# Nanobody replacements against a Halomonas plasmid-related protein

The target is a plasmid-related protein from Halomonas, possibly a single domain of it.

Target sequence: MKDTKLSLEESLLNKYGPLLTMPQLADLLHRSPDGLRIALQSRQPYTEEINKAKLKIGRRVYFRASQIAELLNSDRLCGDRG

Starting nanobody, numbered sequentially along the chain: QVQLVQSGGGLVQAGGSLRLSCAASVRISSIITMGWYRQAPGKQRELVADIVGKSLAFYADSGKGRFTISRDNAKNTVYLQMNRLKPEDTAVYYCHAYDPLNPDRSAWGQGTQVTVSS

All structures and binding outcomes here are computational predictions, and none has been measured.

## Contacts across the three CDRs

What does p.Leu101Trp, in the nanobody's CDR3, do to the complex? It is predicted to stabilize it, and the variant becomes the parent sequence. Leucine and tryptophan both rest on the target's helical residues Ser11, Leu12, Lys15 and Leu28, but the broad indole ring probably covers this largely nonpolar patch better. Elsewhere, binder Ile31 gains contact with target Leu8, and binder Leu56 with target Ile50.

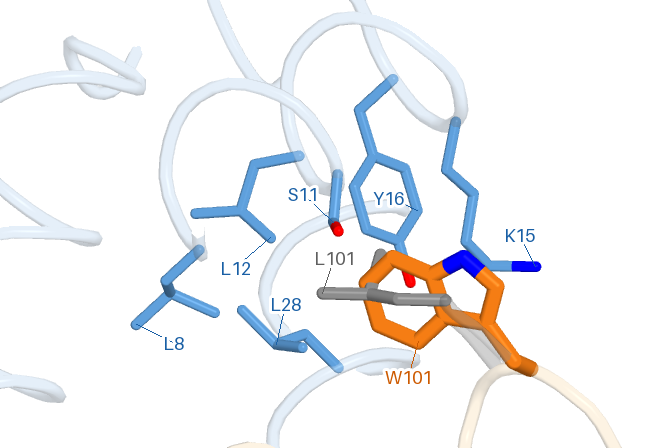
The p.Leu101Trp replacement near target Leu8, Ser11, Leu12, Lys15 and Leu28, with the old side chain gray, the new one orange and target residues blue. Only one of the repeated predictions is pictured each time, with dashes for its possible hydrogen bonds; the description keeps to bonds found in a majority of the models.

How does p.Thr33Pro in CDR1 fare? The modelled interaction gets weaker, so threonine stays. Thr33 only grazes target Leu28 and Leu29, whereas proline sits against target His30. Binder Tyr98, however, loses a hydrogen bond to the backbone of target Asp27. The rigid proline ring may disturb the arrangement that supports this bond.

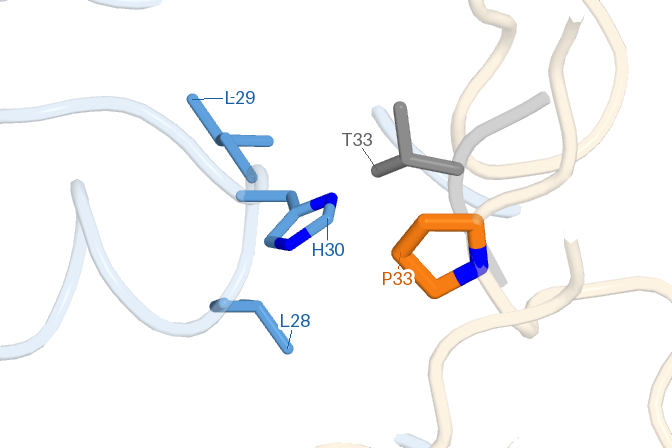
The p.Thr33Pro replacement beside target Leu28, Leu29 and His30.

What follows from p.Ser55Gly/p.Phe58Tyr in CDR2? The pair is predicted to stabilize the complex, and both replacements join the parent sequence. Ser55 brushes target Cys78, while glycine lightly touches target Ser74, Leu77 and Cys78. Tyr58 keeps phenylalanine's contacts with target Ala39, Gln44 and Tyr46 but loses the one with Arg31. Glycine may ease the turn, and tyrosine's hydroxyl may suit a partly polar surface, but neither can be credited alone.

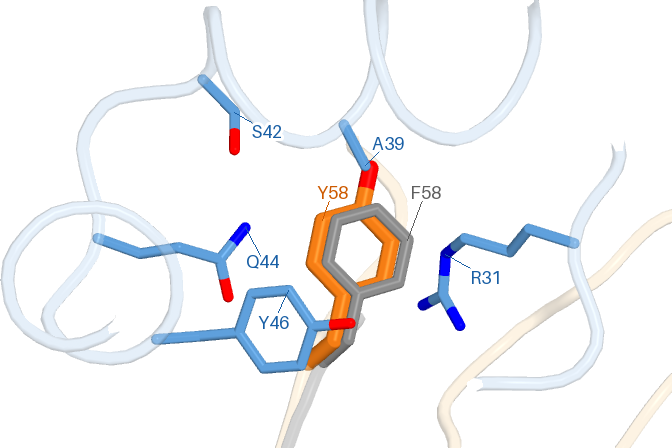
The p.Phe58Tyr replacement among target Arg31, Ala39, Ser42, Gln44 and Tyr46.

And p.Pro100Gly in CDR3? The modelled interaction gets much weaker, and the parent sequence is unchanged. Pro100 lies against target Leu28, and its backbone forms a hydrogen bond with target Lys15. With glycine, no reliable binding arrangement emerges. Removing the ring probably costs both a nonpolar contact and the stiffness that positions the loop.

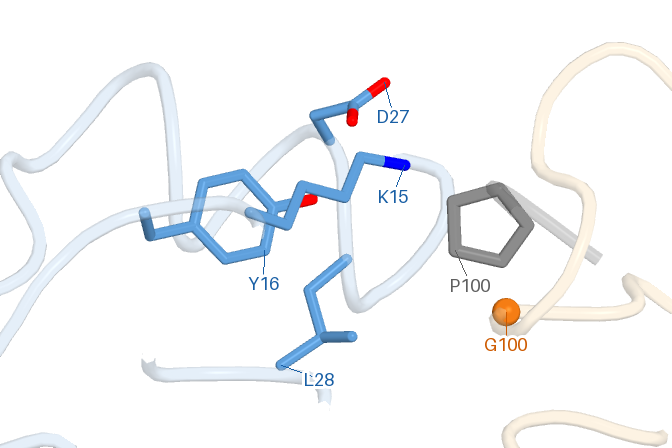
The p.Pro100Gly replacement near target Lys15, Tyr16, Asp27 and Leu28.

## Around target Asp27 to Arg31

What is the effect of p.Ala57Tyr/p.Tyr98His, spanning CDR2 and CDR3? This step is predicted to destabilize the complex and is set aside. Either residue at binder position 57 just skims target Gln44 and Tyr46. His98 retains contact with target His30 and bonds to the backbones of Asp27 and Leu28, but loses tyrosine's bond to the Asp27 side chain, perhaps through shorter reach. Binder Tyr37 and Val52 gain contacts with target His30 and Tyr46, respectively. The lost bond may matter, although the two replacements cannot be judged separately.

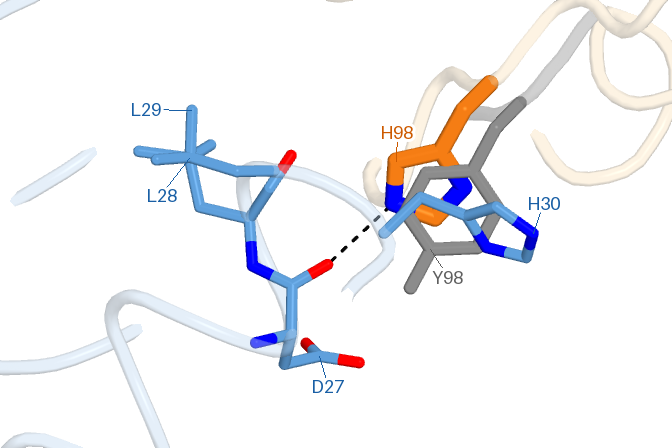
The p.Tyr98His replacement beside target Asp27, Leu28, Leu29 and His30.

Where does p.Val52Tyr/p.Ala57Met in CDR2 lead? To a weaker modelled interaction, so neither replacement is kept. Val52 nestles against target Leu29 and Leu72, while tyrosine keeps Leu29 and exchanges Leu72 for Tyr46. Met57 adds only a faint touch on target Leu77. Binder Ile32 reaches target Leu28, but the salt bridge between binder Asp50 and target Arg31 disappears. The added bulk of the pair may displace this charge pairing.

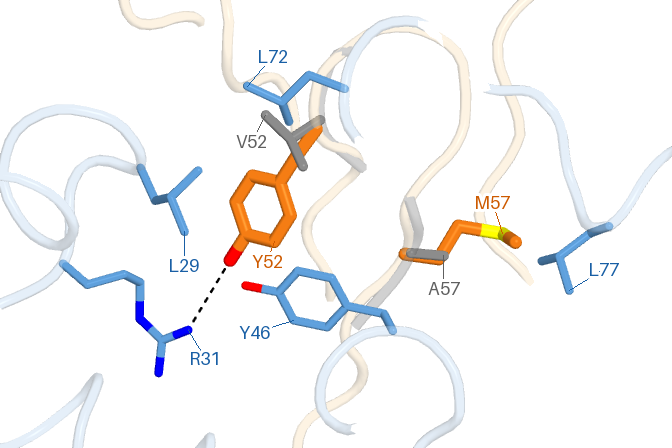
The p.Val52Tyr/p.Ala57Met replacements with target Leu29, Arg31, Tyr46, Leu72 and Leu77.

What happens with p.Asp50Pro, also in CDR2? It is predicted to destabilize the complex greatly, and aspartate remains. The salt bridge to target Arg31 goes, and proline makes no lasting target contact. Binder Leu47, Val52 and Tyr58 pick up contacts with target Arg31, Tyr46 and Thr47, respectively, without making up the loss. Arginine is left without its negative partner, and proline may also distort the binder's strand.

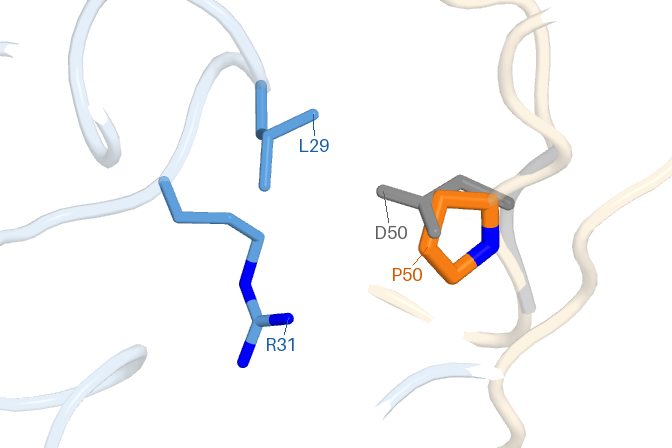
The p.Asp50Pro replacement near target Leu29 and Arg31.

## CDR3 beside target Lys15

How does the complex respond to p.Pro100Tyr? The modelled interaction gets far weaker, leaving proline in the parent sequence. Tyrosine touches target Lys15, Tyr16 and Leu28 and forms hydrogen bonds with the first two. Yet proline's backbone bond to Lys15 is gone, and binder Trp101 loses target Leu28. Considered alongside glycine, this suggests that proline's shape and rigidity matter more than additional contacts.

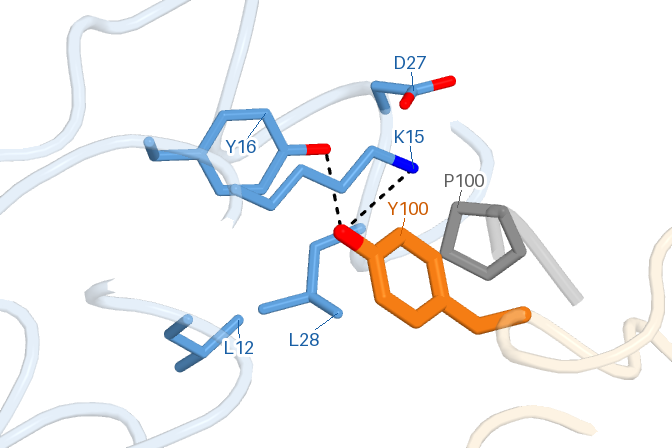
The p.Pro100Tyr replacement among target Leu12, Lys15, Tyr16, Asp27 and Leu28.

What does p.Trp101Leu do in the current parent sequence? The reversal is predicted to destabilize the complex, so tryptophan is retained. Here Trp101 covers target Leu8, Ser11, Leu12, Lys15 and Leu28 and bonds to the Ser11 backbone. Leucine keeps only Lys15, the nanobody shifts, and binder Ile31 meets target Leu28. This supports the inference that the patch suits a broad ring with a hydrogen-bond donor, which leucine's side chain lacks.

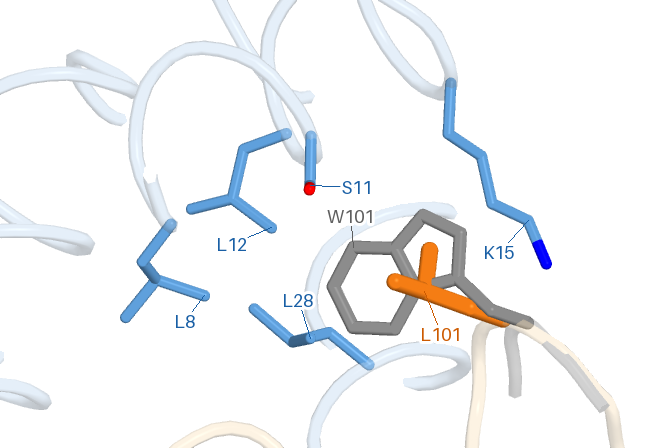
The p.Trp101Leu replacement against target Leu8, Ser11, Leu12, Lys15 and Leu28.

What comes of p.Lys54Ser/p.Pro100Phe, in CDR2 and CDR3? A much weaker modelled interaction results, and the pair is dropped. Lys54 touches target Asn73 and shares a backbone hydrogen bond with target Leu72, whereas serine contacts and bonds to Leu71. Phe100 spreads over target Lys15, Tyr16, Asp27 and Leu28 but lacks proline's backbone bond. The nanobody moves, binder Tyr98 loses its bond to the Asp27 side chain, and binder Trp101 leaves Leu28. This resembles the tyrosine result at position 100, though serine may contribute too.

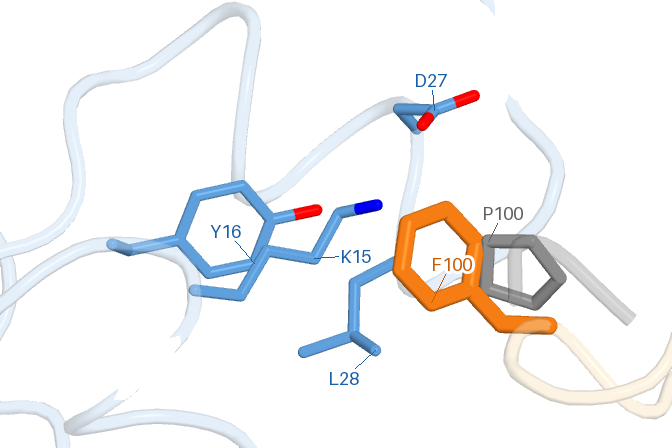
The p.Pro100Phe replacement beside target Lys15, Tyr16, Asp27 and Leu28.

## CDR2 near target Gln44

What about p.Ala57Ile? It is predicted to stabilize the complex and enters the parent sequence. Like alanine, isoleucine hardly reaches target Gln44 and Tyr46, so its own contacts do not explain the result. Neighbouring binder Leu56 does gain contact with target Leu72. Isoleucine, which branches close to the backbone, may favor a strand shape that presents Leu56 well.

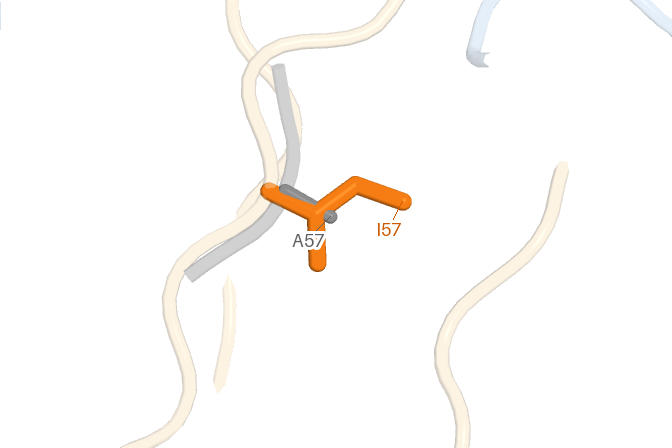
The p.Ala57Ile replacement, with no target residue close enough to be drawn.

How does p.Ile57Ala/p.Tyr59Thr compare? The modelled interaction gets much weaker, and the parent sequence stands. Binder position 57 still only skims target Gln44 and Tyr46, and Thr59 preserves tyrosine's backbone hydrogen bond to Gln44. Nevertheless, the nanobody shifts and its Ile31 loses target Leu8. The step undoes the gain from isoleucine, and removing the tyrosine ring may further loosen CDR2, but local contacts leave the size of the loss unexplained.

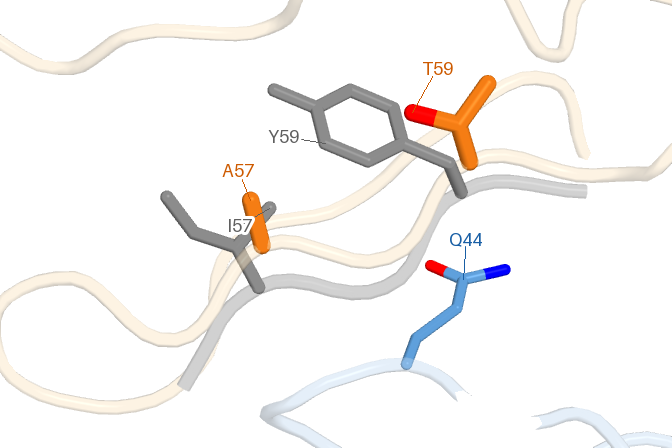
The p.Ile57Ala/p.Tyr59Thr replacements with target Gln44.

## CDR1 and the neighbouring loops

What difference does p.Ile31Leu in CDR1 make? It is predicted to destabilize the complex, so isoleucine stays. Ile31 leans on target Leu8, while leucine finds no consistent partner, although framework Tyr37 of the binder gains a bond to the backbone of target His30. The two side chains are equal in size and similarly nonpolar, so the placement of the branch probably decides the fit.

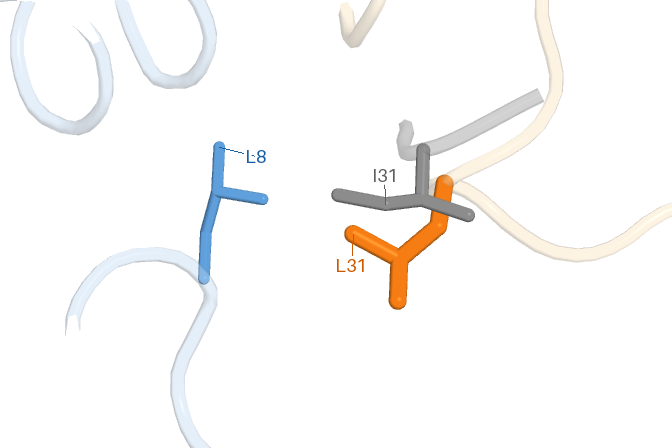
The p.Ile31Leu replacement near target Leu8.

What is the result of p.Asp50Gln in CDR2? The modelled interaction gets weaker, and the replacement is not adopted. Glutamine trades the salt bridge with target Arg31 for hydrogen bonds to target Tyr46 and the Leu29 backbone. Binder Leu56 exchanges target Leu72 for Glu49, binder Tyr58 meets Arg31, and binder Ile31 loses target Leu8. As with proline, the missing negative charge is a likely cause, and neutral hydrogen bonds appear not to make up for it.

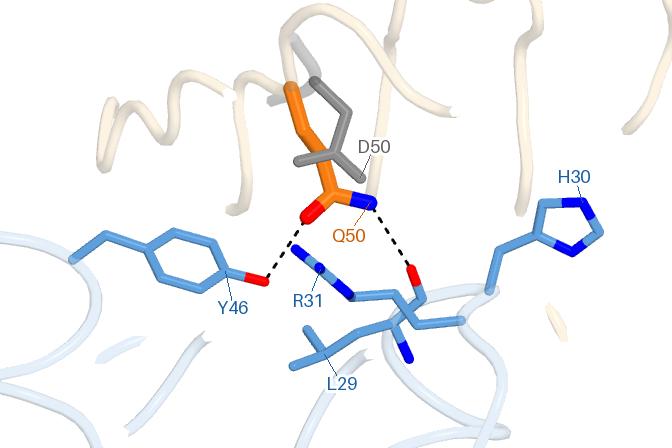
The p.Asp50Gln replacement among target Leu29, His30, Arg31 and Tyr46.

And what of p.Ser106Thr in CDR3? The predicted stability is essentially unchanged, and the parent sequence keeps serine. Neither residue stays in contact with the target, so the extra methyl group probably has little to act on. Binder Ile31 loses target Leu8 here as well, a reminder that one vanished contact need not change the outcome.

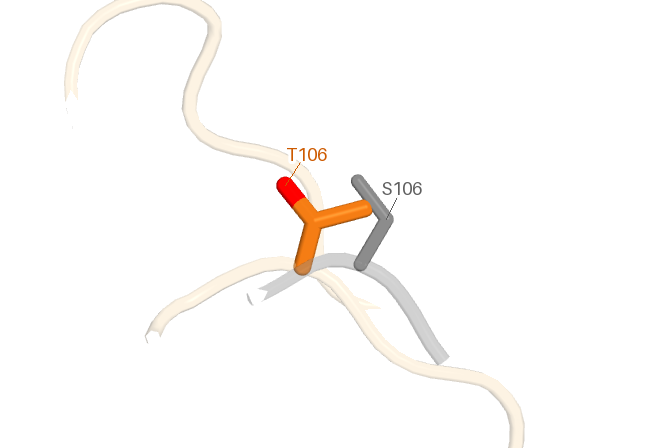
The p.Ser106Thr replacement, with no target residue near enough to show.

How does p.Ile31Leu/p.Val52Ala, across CDR1 and CDR2, turn out? It is predicted to destabilize the complex severely and is discarded. In the parent sequence, Ile31 meets target Leu8 and Val52 meets target Leu29 and Leu72, but the variant settles into no dependable arrangement. Leu31 alone gave a smaller loss, which suggests that alanine adds to it, perhaps by leaving a gap against the two leucines.

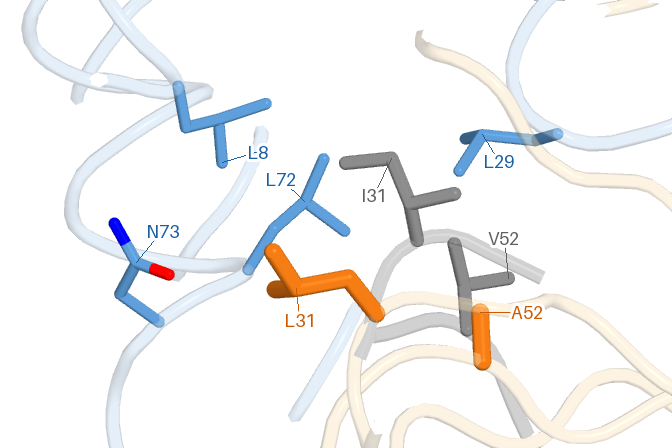
The p.Ile31Leu/p.Val52Ala replacements with target Leu8, Leu29, Leu72 and Asn73.

What does p.Ile31Val/p.Val52Pro do at the same positions? The modelled interaction gets far weaker, and the parent sequence is retained. No trustworthy placement of the nanobody is found, so new contacts cannot be assigned. The shorter Val31 may fall short of target Leu8, and Pro52 may bend the backbone facing target Leu29 and Leu72, but their effects cannot be separated.

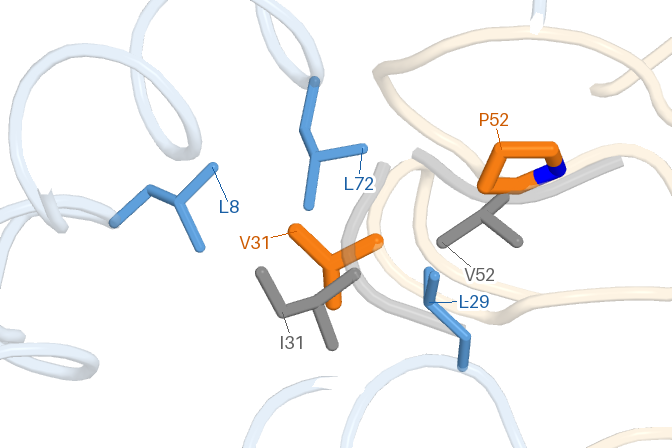
The p.Ile31Val/p.Val52Pro variant laid onto the parent sequence's pose, with target Leu8, Leu29 and Leu72.

## The whole interface

The best design carries p.Ser55Gly/p.Ala57Ile/p.Phe58Tyr/p.Leu101Trp. Its modelled interaction is much stronger than that of the starting nanobody, and the predicted interface is moderately confident.

Final sequence: QVQLVQSGGGLVQAGGSLRLSCAASVRISSIITMGWYRQAPGKQRELVADIVGKGLIYYADSGKGRFTISRDNAKNTVYLQMNRLKPEDTAVYYCHAYDPWNPDRSAWGQGTQVTVSS

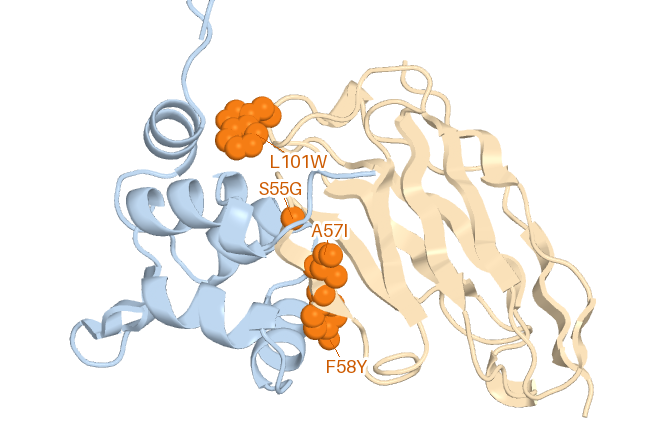
The whole final complex, with the target pale blue, the binder pale orange and the side chains that differ from the start as orange spheres.

In CDR3, the predictions favor a broad aromatic side chain, Trp101, over target Ser11, Leu12, Lys15 and Leu28, next to a compact, rigid Pro100. Binder Tyr98 supplies hydrogen bonds to target Asp27 and, with binder His96, rests against target His30. In CDR1, they favor the branched, nonpolar Ile31 facing target Leu8.

In CDR2, they favor a negative charge at position 50 opposite target Arg31. Nonpolar Val52 and Leu56 cover target Leu29, Tyr46, Ile50, Leu71 and Leu72, with Ile57 apparently helping indirectly. Gly55 and Tyr58 are favored as a pair, the ring lying on target Ala39, Gln44 and Tyr46. Binder Lys54 and Tyr59 bond through their backbones to target Leu72 and Gln44, and framework Arg71 pairs with target Asp80, though that salt bridge was never varied.

The predictions argue against glycine or aromatic rings at binder position 100, a neutral residue at 50, proline at 33, and leucine at 31 or 101. Every combination that replaced Val52 also weakened the modelled interaction. Overall, they favor fuller coverage of the target's nonpolar patches, provided the loop shapes and the charge pairing with target Arg31 are preserved.